How does a small protein hold on to a surface that is part extended backbone, part grease and part charge? This site on a bacterial ester cyclase poses all three problems. A short strand runs into a long loop rich in alanine and proline, with few large side chains to grip. Nearby lie aromatic and aliphatic residues that favor nonpolar company, along with arginines and carboxylates that need either water or a polar partner.

The target sequence is: METAENKALAGRFYEEVWNRGNLDVCLELFTDDWIRHDLRPTQALPGPHGMMKIAGDFRRAFPDLRFAVDLILAEDDLVAARWTAEGTFTGPWGELEPTGKHARFSGVNIFRLRNGRICEMWNHRDDFGLMQQVGAPVYAGAAPETKDAR

The starting design, a 64-residue minibinder, is: SEKPIFFLVTPDGTYEFKYEKEGDDLVLKGADRSADSLSDKEEIELSDDTEEAVKKAIREYLNQ

The predicted pose of the binder on its target:
């Protein structure tokens, strides 16, 4: 598949799912067995519904959330997109009460495409900057030692 | 009213600690680790040494 088509598919993710809130588009964009690569725990819901829940949660917390794709690169079956997002924390987000504060944060997604669909994704996001800007009482540091294995 | 909450962002997740002040002391009431969203979290259990380190961090934050 051409790199231009792969870039366009990645762009649909940001525009349709994140900017327009068309969460059902995840069913078109992701394979049923797609894999998220992250040091953080994986989401509980498998497949495209997992991404729908992630985007839905953030859009509930930040109803005016917008993504701008600042840079997009593609080679072979991979696309890397560097983005900036901004929104106002006015809705529910876990047990953190909305503060009405504006947040502007950035990140990178790397997508692997297979037959016109995302089958793998690597995610990196400025979580600390986001938490600080929304007014959460937060520090950054090393993971605490727990009794349970990772 | 809701209980005070403190967050720790690490490379492997965002940790959420609920606490209460009992006089001059802090008592941890819960610990969770979130995935991509604060709405997607799981309860964790801290070692005693880690619990004391967390209380110290909360006290330092509160004294800013």
């Amino acid at each position: 598949m051409e790199t231009a088509e792969n870039k366009a598919l990645a762009g649909r993710f940001y525009e349709e799912v994140w900017n327009r809130g068309n969460l059902d588009v995840c069913l078109e964009l992701f394979t049923d067995d797609w894999i998220r690569h992250d040091l953080r725990p994986t989401q509980a819901l498998p497949g495209p519904h997992g991404m729908m829940k992630i985007a839905g949660d953030f859009r509930r917390a930040f109803p005016d959330l917008r993504f701008a794709v600042d840079l997009i690169l593609a080679e072979d079956d991979l696309v890397a997109a560097r983005w900036t997002a901004e929104g106002t924390f006015t809705g529910p987000w876990g047990e953190l009460e909305p503060t009405g504060k504006h947040a502007r944060f950035s990140g990178v997604n790397i997508f692997r495409l297979r037959n016109g669909r995302i089958c793998e994704m690597w995610n990196h996001r400025d979580d600390f900057g986001l938490m600080q800007q929304v007014g959460a009482p937060v520090y950054a540091g090393a993971a605490p030692e727990t009794k349970d294995a990772r | 009213s809701e209980k005070p909450i403190f967050f720790l962002v690490t490379p492997d997740g965002t940790y959420e600690f609920k606490y209460e002040k009992e006089g001059d002391d802090l008592v941890l009431k819960g610990a969770d680790r979130s995935a991509d969203s604060l709405s997607d979290k799981e309860e964790i259990e801290l070692s005693d040494d880690t619990e004391e380190a967390v209380k110290k961090a909360i006290r330092e934050y509160l004294n800013q």

Every structure and outcome here comes from computation, and no affinity has been measured.

In the starting model, the binder's first strand pairs with the target, F7 and V9 making backbone hydrogen bonds along the target's P137 to G141 stretch. A binder loop sets D36 against the target's R36 and R40, and L38 against its W93. Further along, binder residues from I44 to T50 meet the target's tail, P144 to K147. Each design below makes one substitution in the template, meaning the best design so far, and is judged against it.

What does proline do in the binder loop, just ahead of D36? With A35P, predicted binding is far weaker. The template's A35 rests against the target's P41, whereas the variant cannot be placed on the target with any confidence. Proline restricts the backbone and removes its amide hydrogen, so it may disturb the turn that presents D36 to the arginines, though there is no reliable structure to confirm this. Alanine stays.

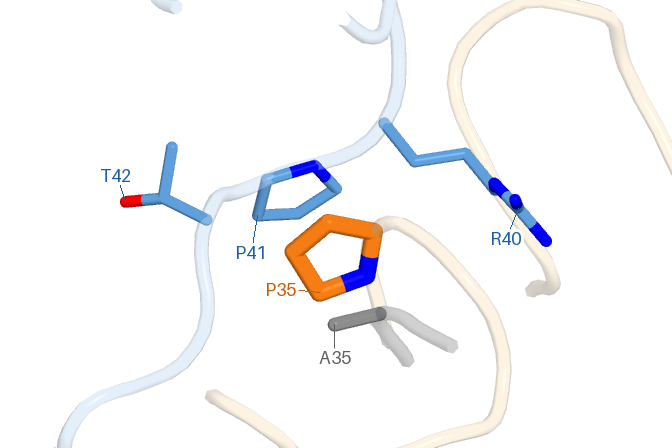
A35P overlaid on the earlier design's pose near target R40, P41 and T42, with the old side chain in gray, the new one in orange and target residues in blue. Dashes in these pictures mark polar contacts in a single prediction; some don't hold up in repeat predictions, and the text doesn't count them.

How does the binder respond to losing one carbon at position 44? I44V decreases predicted affinity. I44 sits in a loop and leans on T146 in the target's tail. Valine keeps the branching but has less reach, which could loosen that contact. The variant's placement is too uncertain to tell, and I44 is retained.

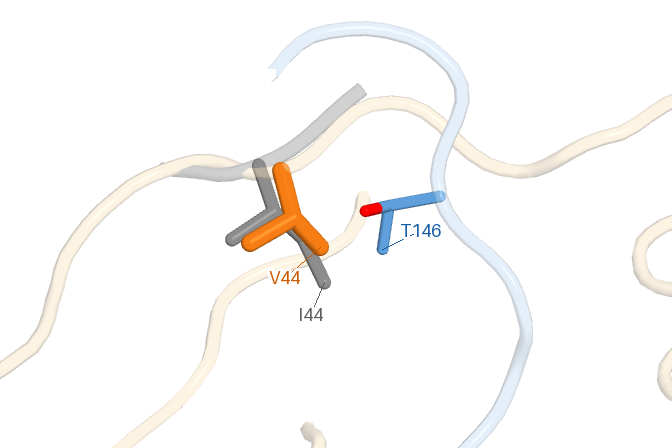
I44V beside target T146.

What happens when an aspartate in the binder's third strand becomes an aromatic residue? D32F is predicted to stabilize the complex. Neither side chain touches the target consistently, so direct contacts do not explain the result. Elsewhere, the binder's K3 gains a salt bridge to the target's E95, its E16 packs against that same glutamate, and its T14 meets the target's M131. Meanwhile the binder's L38 loses touch with target L96 and M131. Phenylalanine suits a strand better than aspartate does, so the benefit may come through the binder's own fold. D32F enters the template.

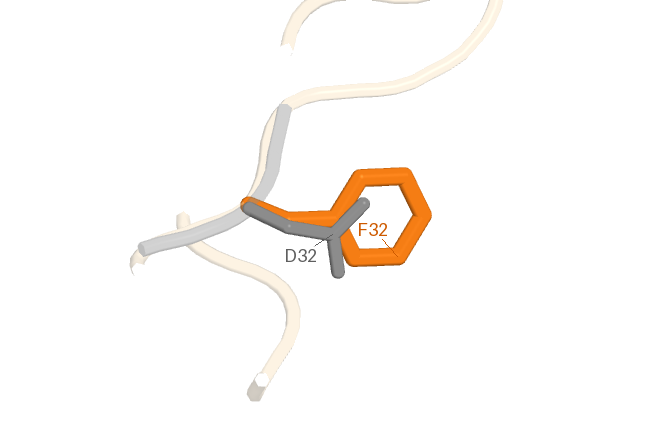
D32F, with no target residue close enough to be drawn.

What about a long, charged side chain in the pairing strand? L8R leaves predicted binding about the same. The binder's L8 lies against the target's Y139 and A140, while arginine only grazes Y139. Around it, gains and losses are mixed: the binder's S37 finds a hydrogen bond to target W93, for example, but its T10 leaves target G141. Arginine's flexibility may let it fit without contributing much. The template keeps leucine.

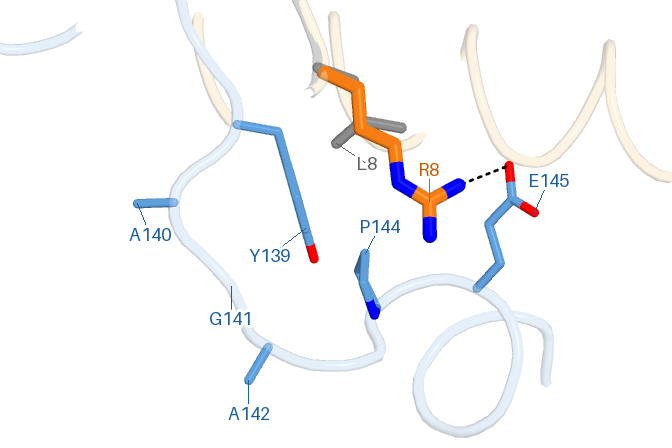
L8R alongside the target stretch from Y139 to E145.

How does a larger residue fare on the binder helix facing the target's Y139? With A57M, predicted affinity increases sharply. Alanine already touches this tyrosine, and methionine has the same partner, so the difference probably lies in how well the ring is covered. A methyl group offers little surface, whereas methionine's flexible, sulfur-containing chain can mold itself to an aromatic ring. It may also fill space between the binder's helix and sheet. A57M is carried forward with D32F.

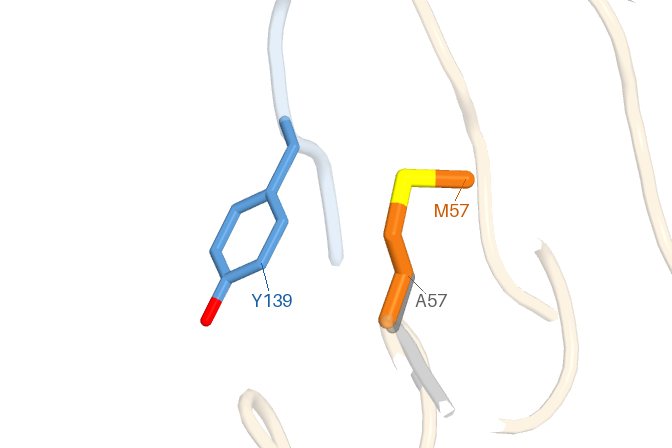
A57M next to target Y139.

Does it matter whether the end of the first strand is polar or greasy? T10I makes predicted binding weaker. The binder's T10 nestles against the target's G141, A142 and A143, but isoleucine only brushes A143. The binder's V9 also loses its backbone hydrogen bonds to target Y139 and G141, and its L8 parts from target A140. New packing elsewhere, including binder F7 on target A136, does not make up for this. The bulkier residue seems to pry this end of the strand away, and threonine remains.

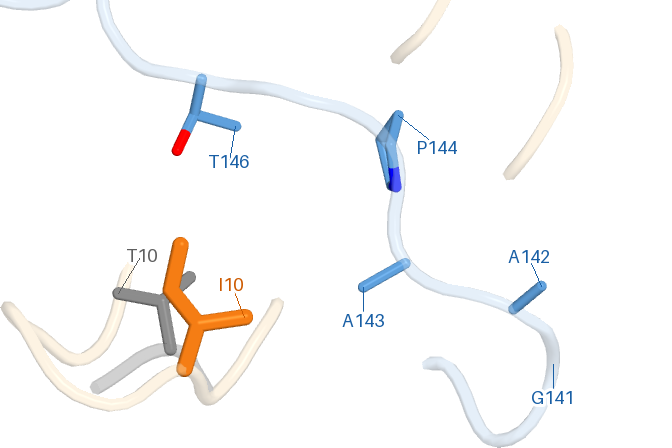
T10I near target G141, A142 and A143.

What comes of exchanging a loop hydroxyl for an amide? Predicted affinity is essentially unchanged by S39N. In the template, the binder's S39 makes only glancing contact with the target's D57 and G94. Asparagine reaches further, hydrogen bonding to D57 and to the backbone of G94. Such bonds replace ones that the same groups could make with water, which may be why they bring no net gain. S39N is not adopted.

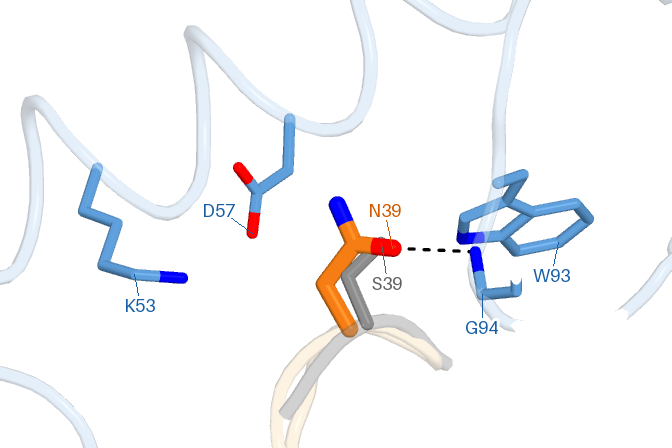
S39N among target K53, D57, W93 and G94.

How does proline behave in the turn after the first strand? D12P has no appreciable effect on predicted binding. The binder's D12 contacts the target's L39, and proline keeps that contact while adding target A143. The binder's F7 and S37 pick up contacts too, but its A35 loses target P41. This turn appears to accommodate the ring without profiting from it, so the template is unchanged.

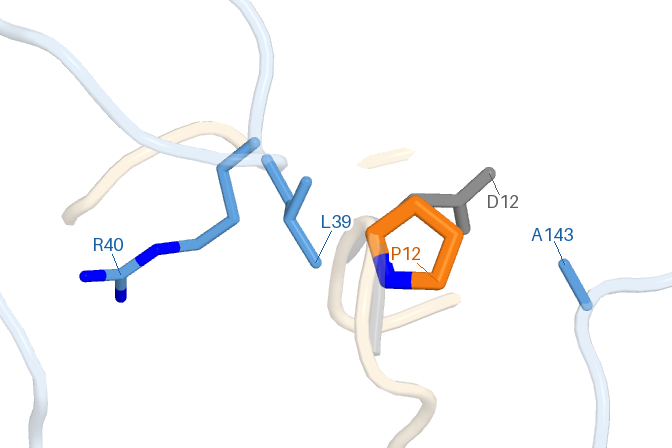
D12P near target L39, R40 and A143.

And threonine at the same position? D12T also leaves predicted affinity about where it was. Aspartate's packing against the target's L39 gives way to faint contacts with L39, R40, P41 and A143, while the binder's K3 forms a salt bridge with target E97. Taken together, the proline and threonine designs suggest that the negative charge at position 12 is dispensable. With no advantage in changing it, D12 stays.

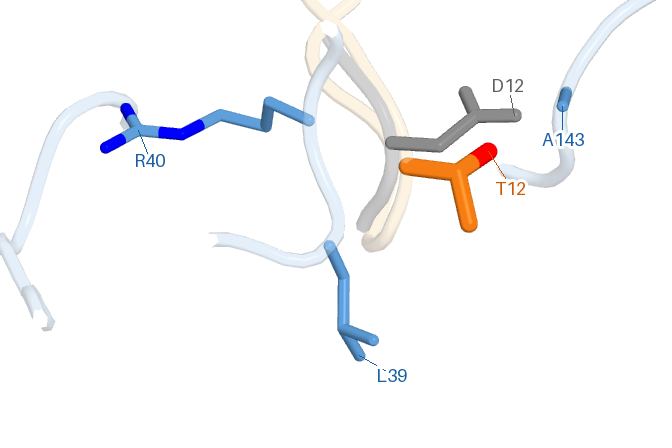
D12T with target L39, R40 and A143.

What does an aromatic ring do near the start of the first strand? I5Y is predicted to destabilize the complex. The binder's I5 hardly reaches the target's E95 and P137. Tyrosine packs against target L96 and P137 and hydrogen bonds to the backbone of E97, so the contacts alone would suggest the opposite result. One possibility is that the ring fits the binder's own sheet less well than isoleucine. The substitution is dropped.

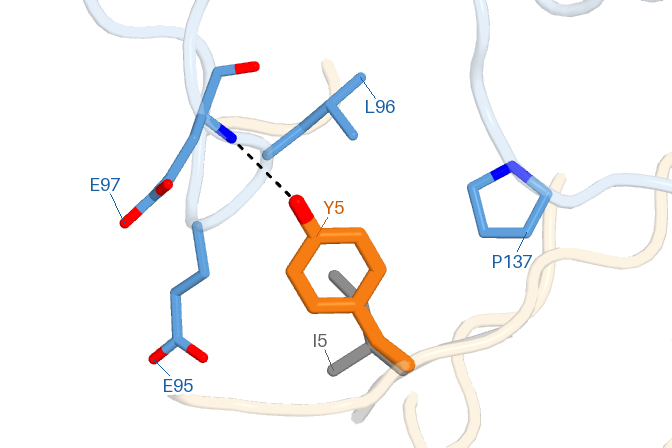
I5Y beside target E95, L96, E97 and P137.

What if the residue facing the target's W93 becomes small and polar? Predicted binding is much weaker with L38S. The binder's L38 packs against the tryptophan, and with serine in its place no dependable arrangement of the complex emerges. Serine has little nonpolar surface to offer an indole ring, so the loop has plausibly lost a hydrophobic anchor. Leucine is kept.

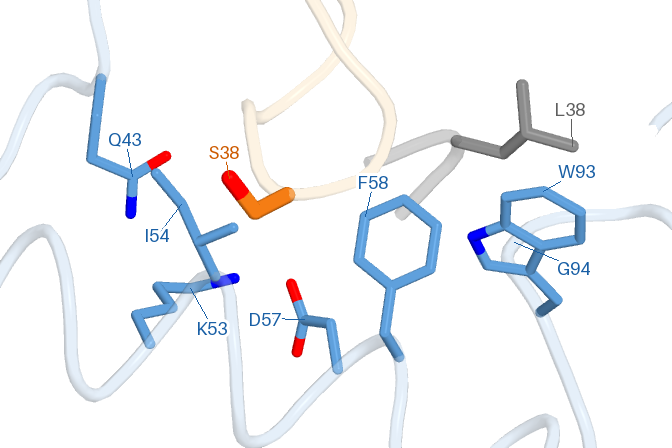
L38S overlaid on the earlier design's pose, with target residues including I54, D57, F58 and W93.

How does a shorter hydrophobic residue compare there? L38V lowers predicted affinity. Valine keeps leucine's contact with the target's W93 and also touches its M131. Next door, however, the binder's S37 gives up its hydrogen bond and packing with target D57 and bonds to W93 instead. The shorter side chain, branched close to the backbone, may reach its partners only by shifting the loop. The template again retains L38.

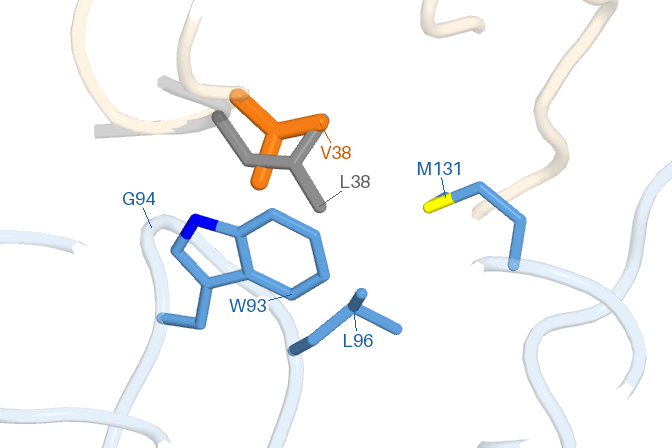
L38V near target W93, G94, L96 and M131.

Does the length of the acidic side chain at binder position 45 matter? With E45D, the complex is predicted to be about as stable as before. Both residues pack against the target's K147 and make a backbone-to-backbone hydrogen bond with it. Aspartate also sits near the like charge of target D148, at no evident cost. The hold here probably depends mostly on the main chain, which the two share. E45 stays.

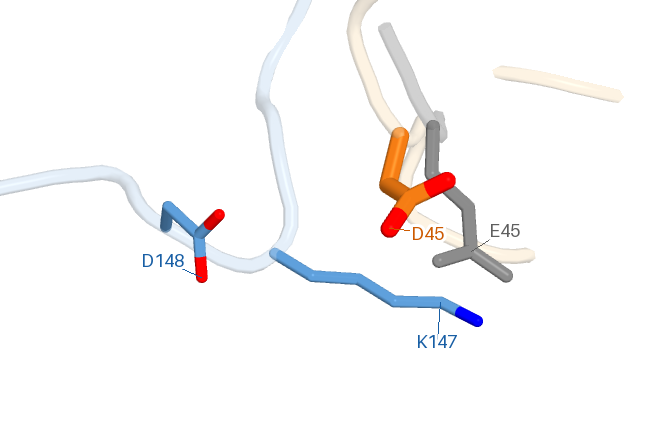
E45D beside target K147 and D148.

What follows from trimming a threonine in the binder's helix to alanine? T50A makes predicted binding stronger. T50 packs against the target's P144 and hydrogen bonds to the backbone of its E145. Alanine gives up that bond but packs against both residues. A small methyl group may let the tail settle more snugly, and alanine also favors a helix more than threonine does. Either effect could outweigh the lost bond. T50A joins D32F and A57M in the template.

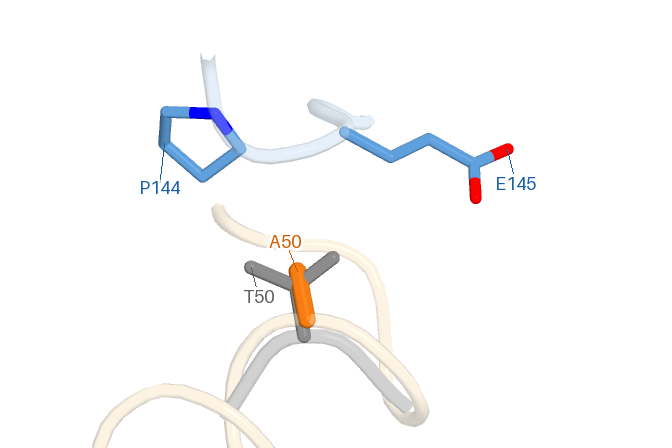
T50A against target P144 and E145.

How does an unbranched hydrophobic chain do at position 38? Predicted affinity decreases with L38M. In the current template, the binder's L38 touches both W93 and M131 of the target. Methionine keeps only W93, and the backbone of the binder's D36 loses its hydrogen bond to target R125. Missing M131 cannot be a general explanation, since valine touches it and is also predicted to bind more weakly. Both hydrophobic replacements disturb a neighboring polar contact, which suggests that leucine's shape helps seat the whole loop. L38 remains.

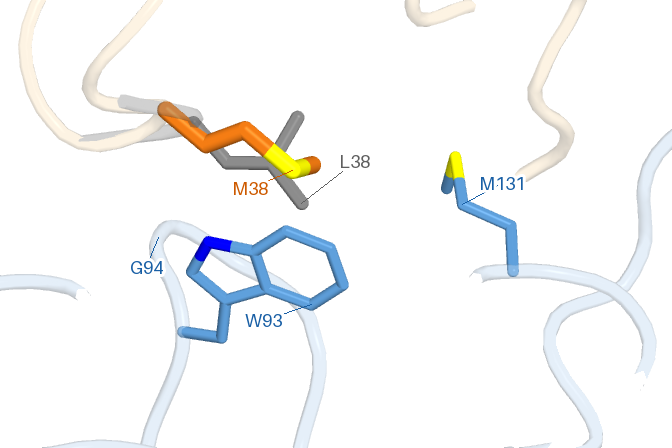
L38M near target W93, G94 and M131.

What is the effect of proline within the pairing strand? L8P is predicted to destabilize the complex severely. Leucine packs against the target's Y139 and A140, but the proline variant yields no trustworthy binding geometry. Position 8 lies between F7 and V9, the binder residues that pair with the target's backbone. Proline lacks an amide hydrogen and fits poorly within a sheet, so it probably distorts this edge. It is not carried forward.

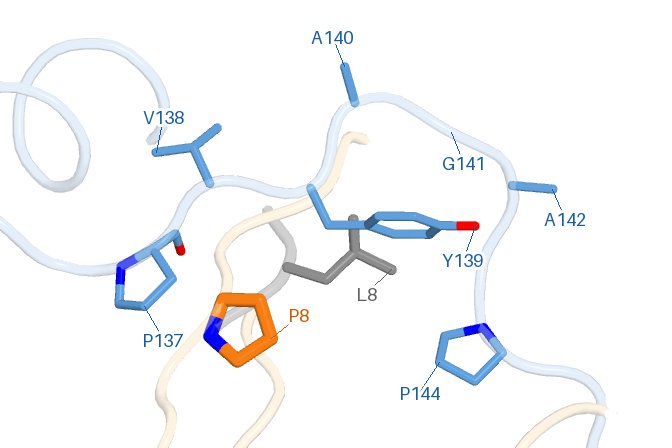
L8P along target P137 to A142, with P144 also drawn.

What about phenylalanine in that same spot? L8F gives weaker predicted binding. The ring keeps leucine's contacts with the target's Y139 and A140 and extends to G141. However, the hydrogen bond between the backbone of the binder's Y61 and target Y139 disappears. A rigid ring may nudge the tyrosine out of its place against the binder's helix. Leucine stays.

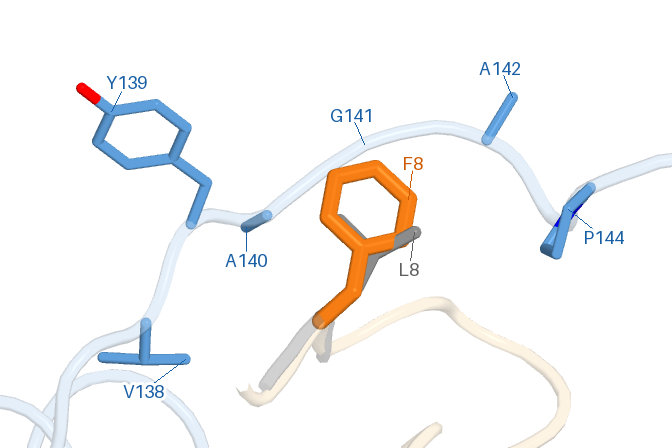
L8F near target Y139, A140 and G141.

Does adding a hydroxyl to the binder's F7 change anything? Predicted affinity holds steady with F7Y. Like phenylalanine, tyrosine packs against the target's L96, M131, P137 and V138 and keeps the backbone bonds to P137 and Y139. The binder's V9 and S37 gain contacts with target D127 and F58, respectively, without a clear benefit. The shared ring and backbone seem to do the work, and the template keeps F7.

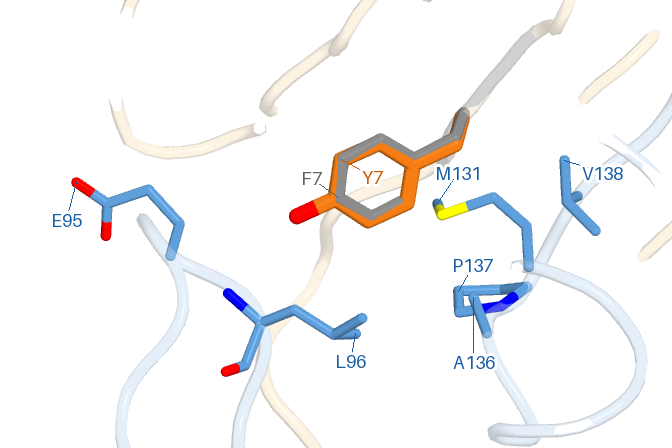
F7Y among target L96, M131, P137 and V138.

How does tyrosine fare one position along? L8Y reduces predicted affinity. Beyond leucine's contacts with the target's Y139 and A140, it reaches G141 and P144 and hydrogen bonds to the backbone of A142. Yet the binder's Y15 loses target A143, and its Y61 loses the same bond to Y139 as in the phenylalanine design. Because flexible arginine is tolerated here, albeit in an earlier template, the trouble is more likely rigid bulk than length. L8Y is left out.

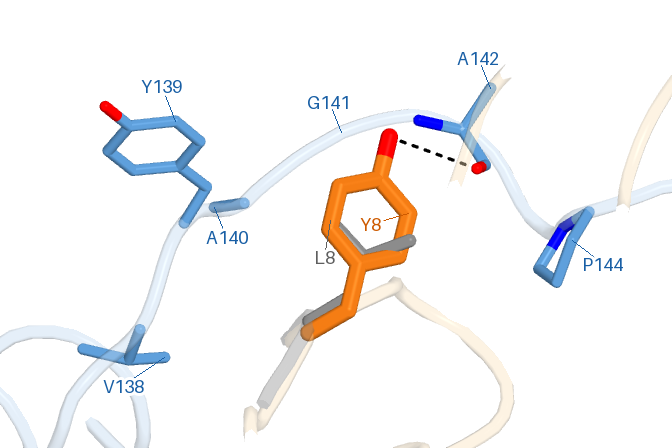
L8Y near target Y139, A140, G141, A142 and P144.

The best design overall carries D32F, T50A and A57M. It has a confidently modelled interface and is predicted to bind far more strongly than the starting design.

Its sequence is: SEKPIFFLVTPDGTYEFKYEKEGDDLVLKGAFRSADSLSDKEEIELSDDAEEAVKKMIREYLNQ

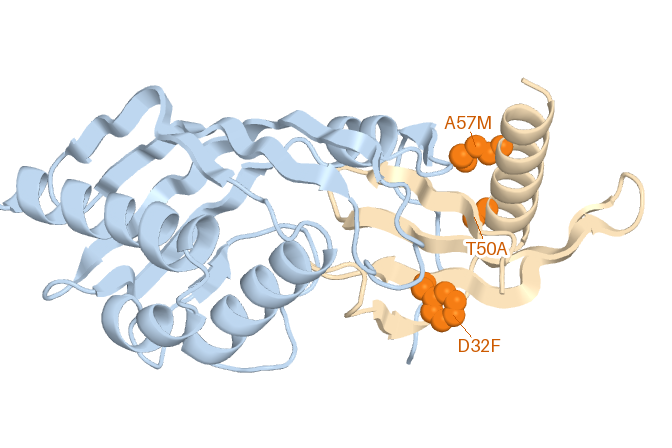
The final complex, with the target in pale blue, the binder in pale orange and the side chains that differ from the start as orange spheres.

So what does this target want from a binder? The predictions favor an intact strand paired with the target's P137 to G141, with phenylalanine or tyrosine at binder position 7, leucine at 8 and threonine at 10. The target's Y139 is a focal point, met by the binder's L8, Y61 and Q64, and methionine in place of alanine at binder position 57 gives the largest predicted gain. Along the target's tail, the models prefer alanine at binder position 50 and isoleucine at 44. Away from the interface, they prefer phenylalanine to aspartate at 32.

In the binder loop, the predictions favor leucine at 38, against target W93, over serine, valine and methionine. Nearby, the binder's D36 forms salt bridges with the target's R36, R40 and R125, although no substitution tests their value. Binder positions 12, 39 and 45 tolerate the alternatives tried.

The models argue against proline at binder positions 8 and 35, aromatic rings at 8, tyrosine at 5 and isoleucine at 10. Extra contacts alone are a poor guide, and the predictions favor side chains that fit while leaving the strand pairing and neighboring hydrogen bonds in place.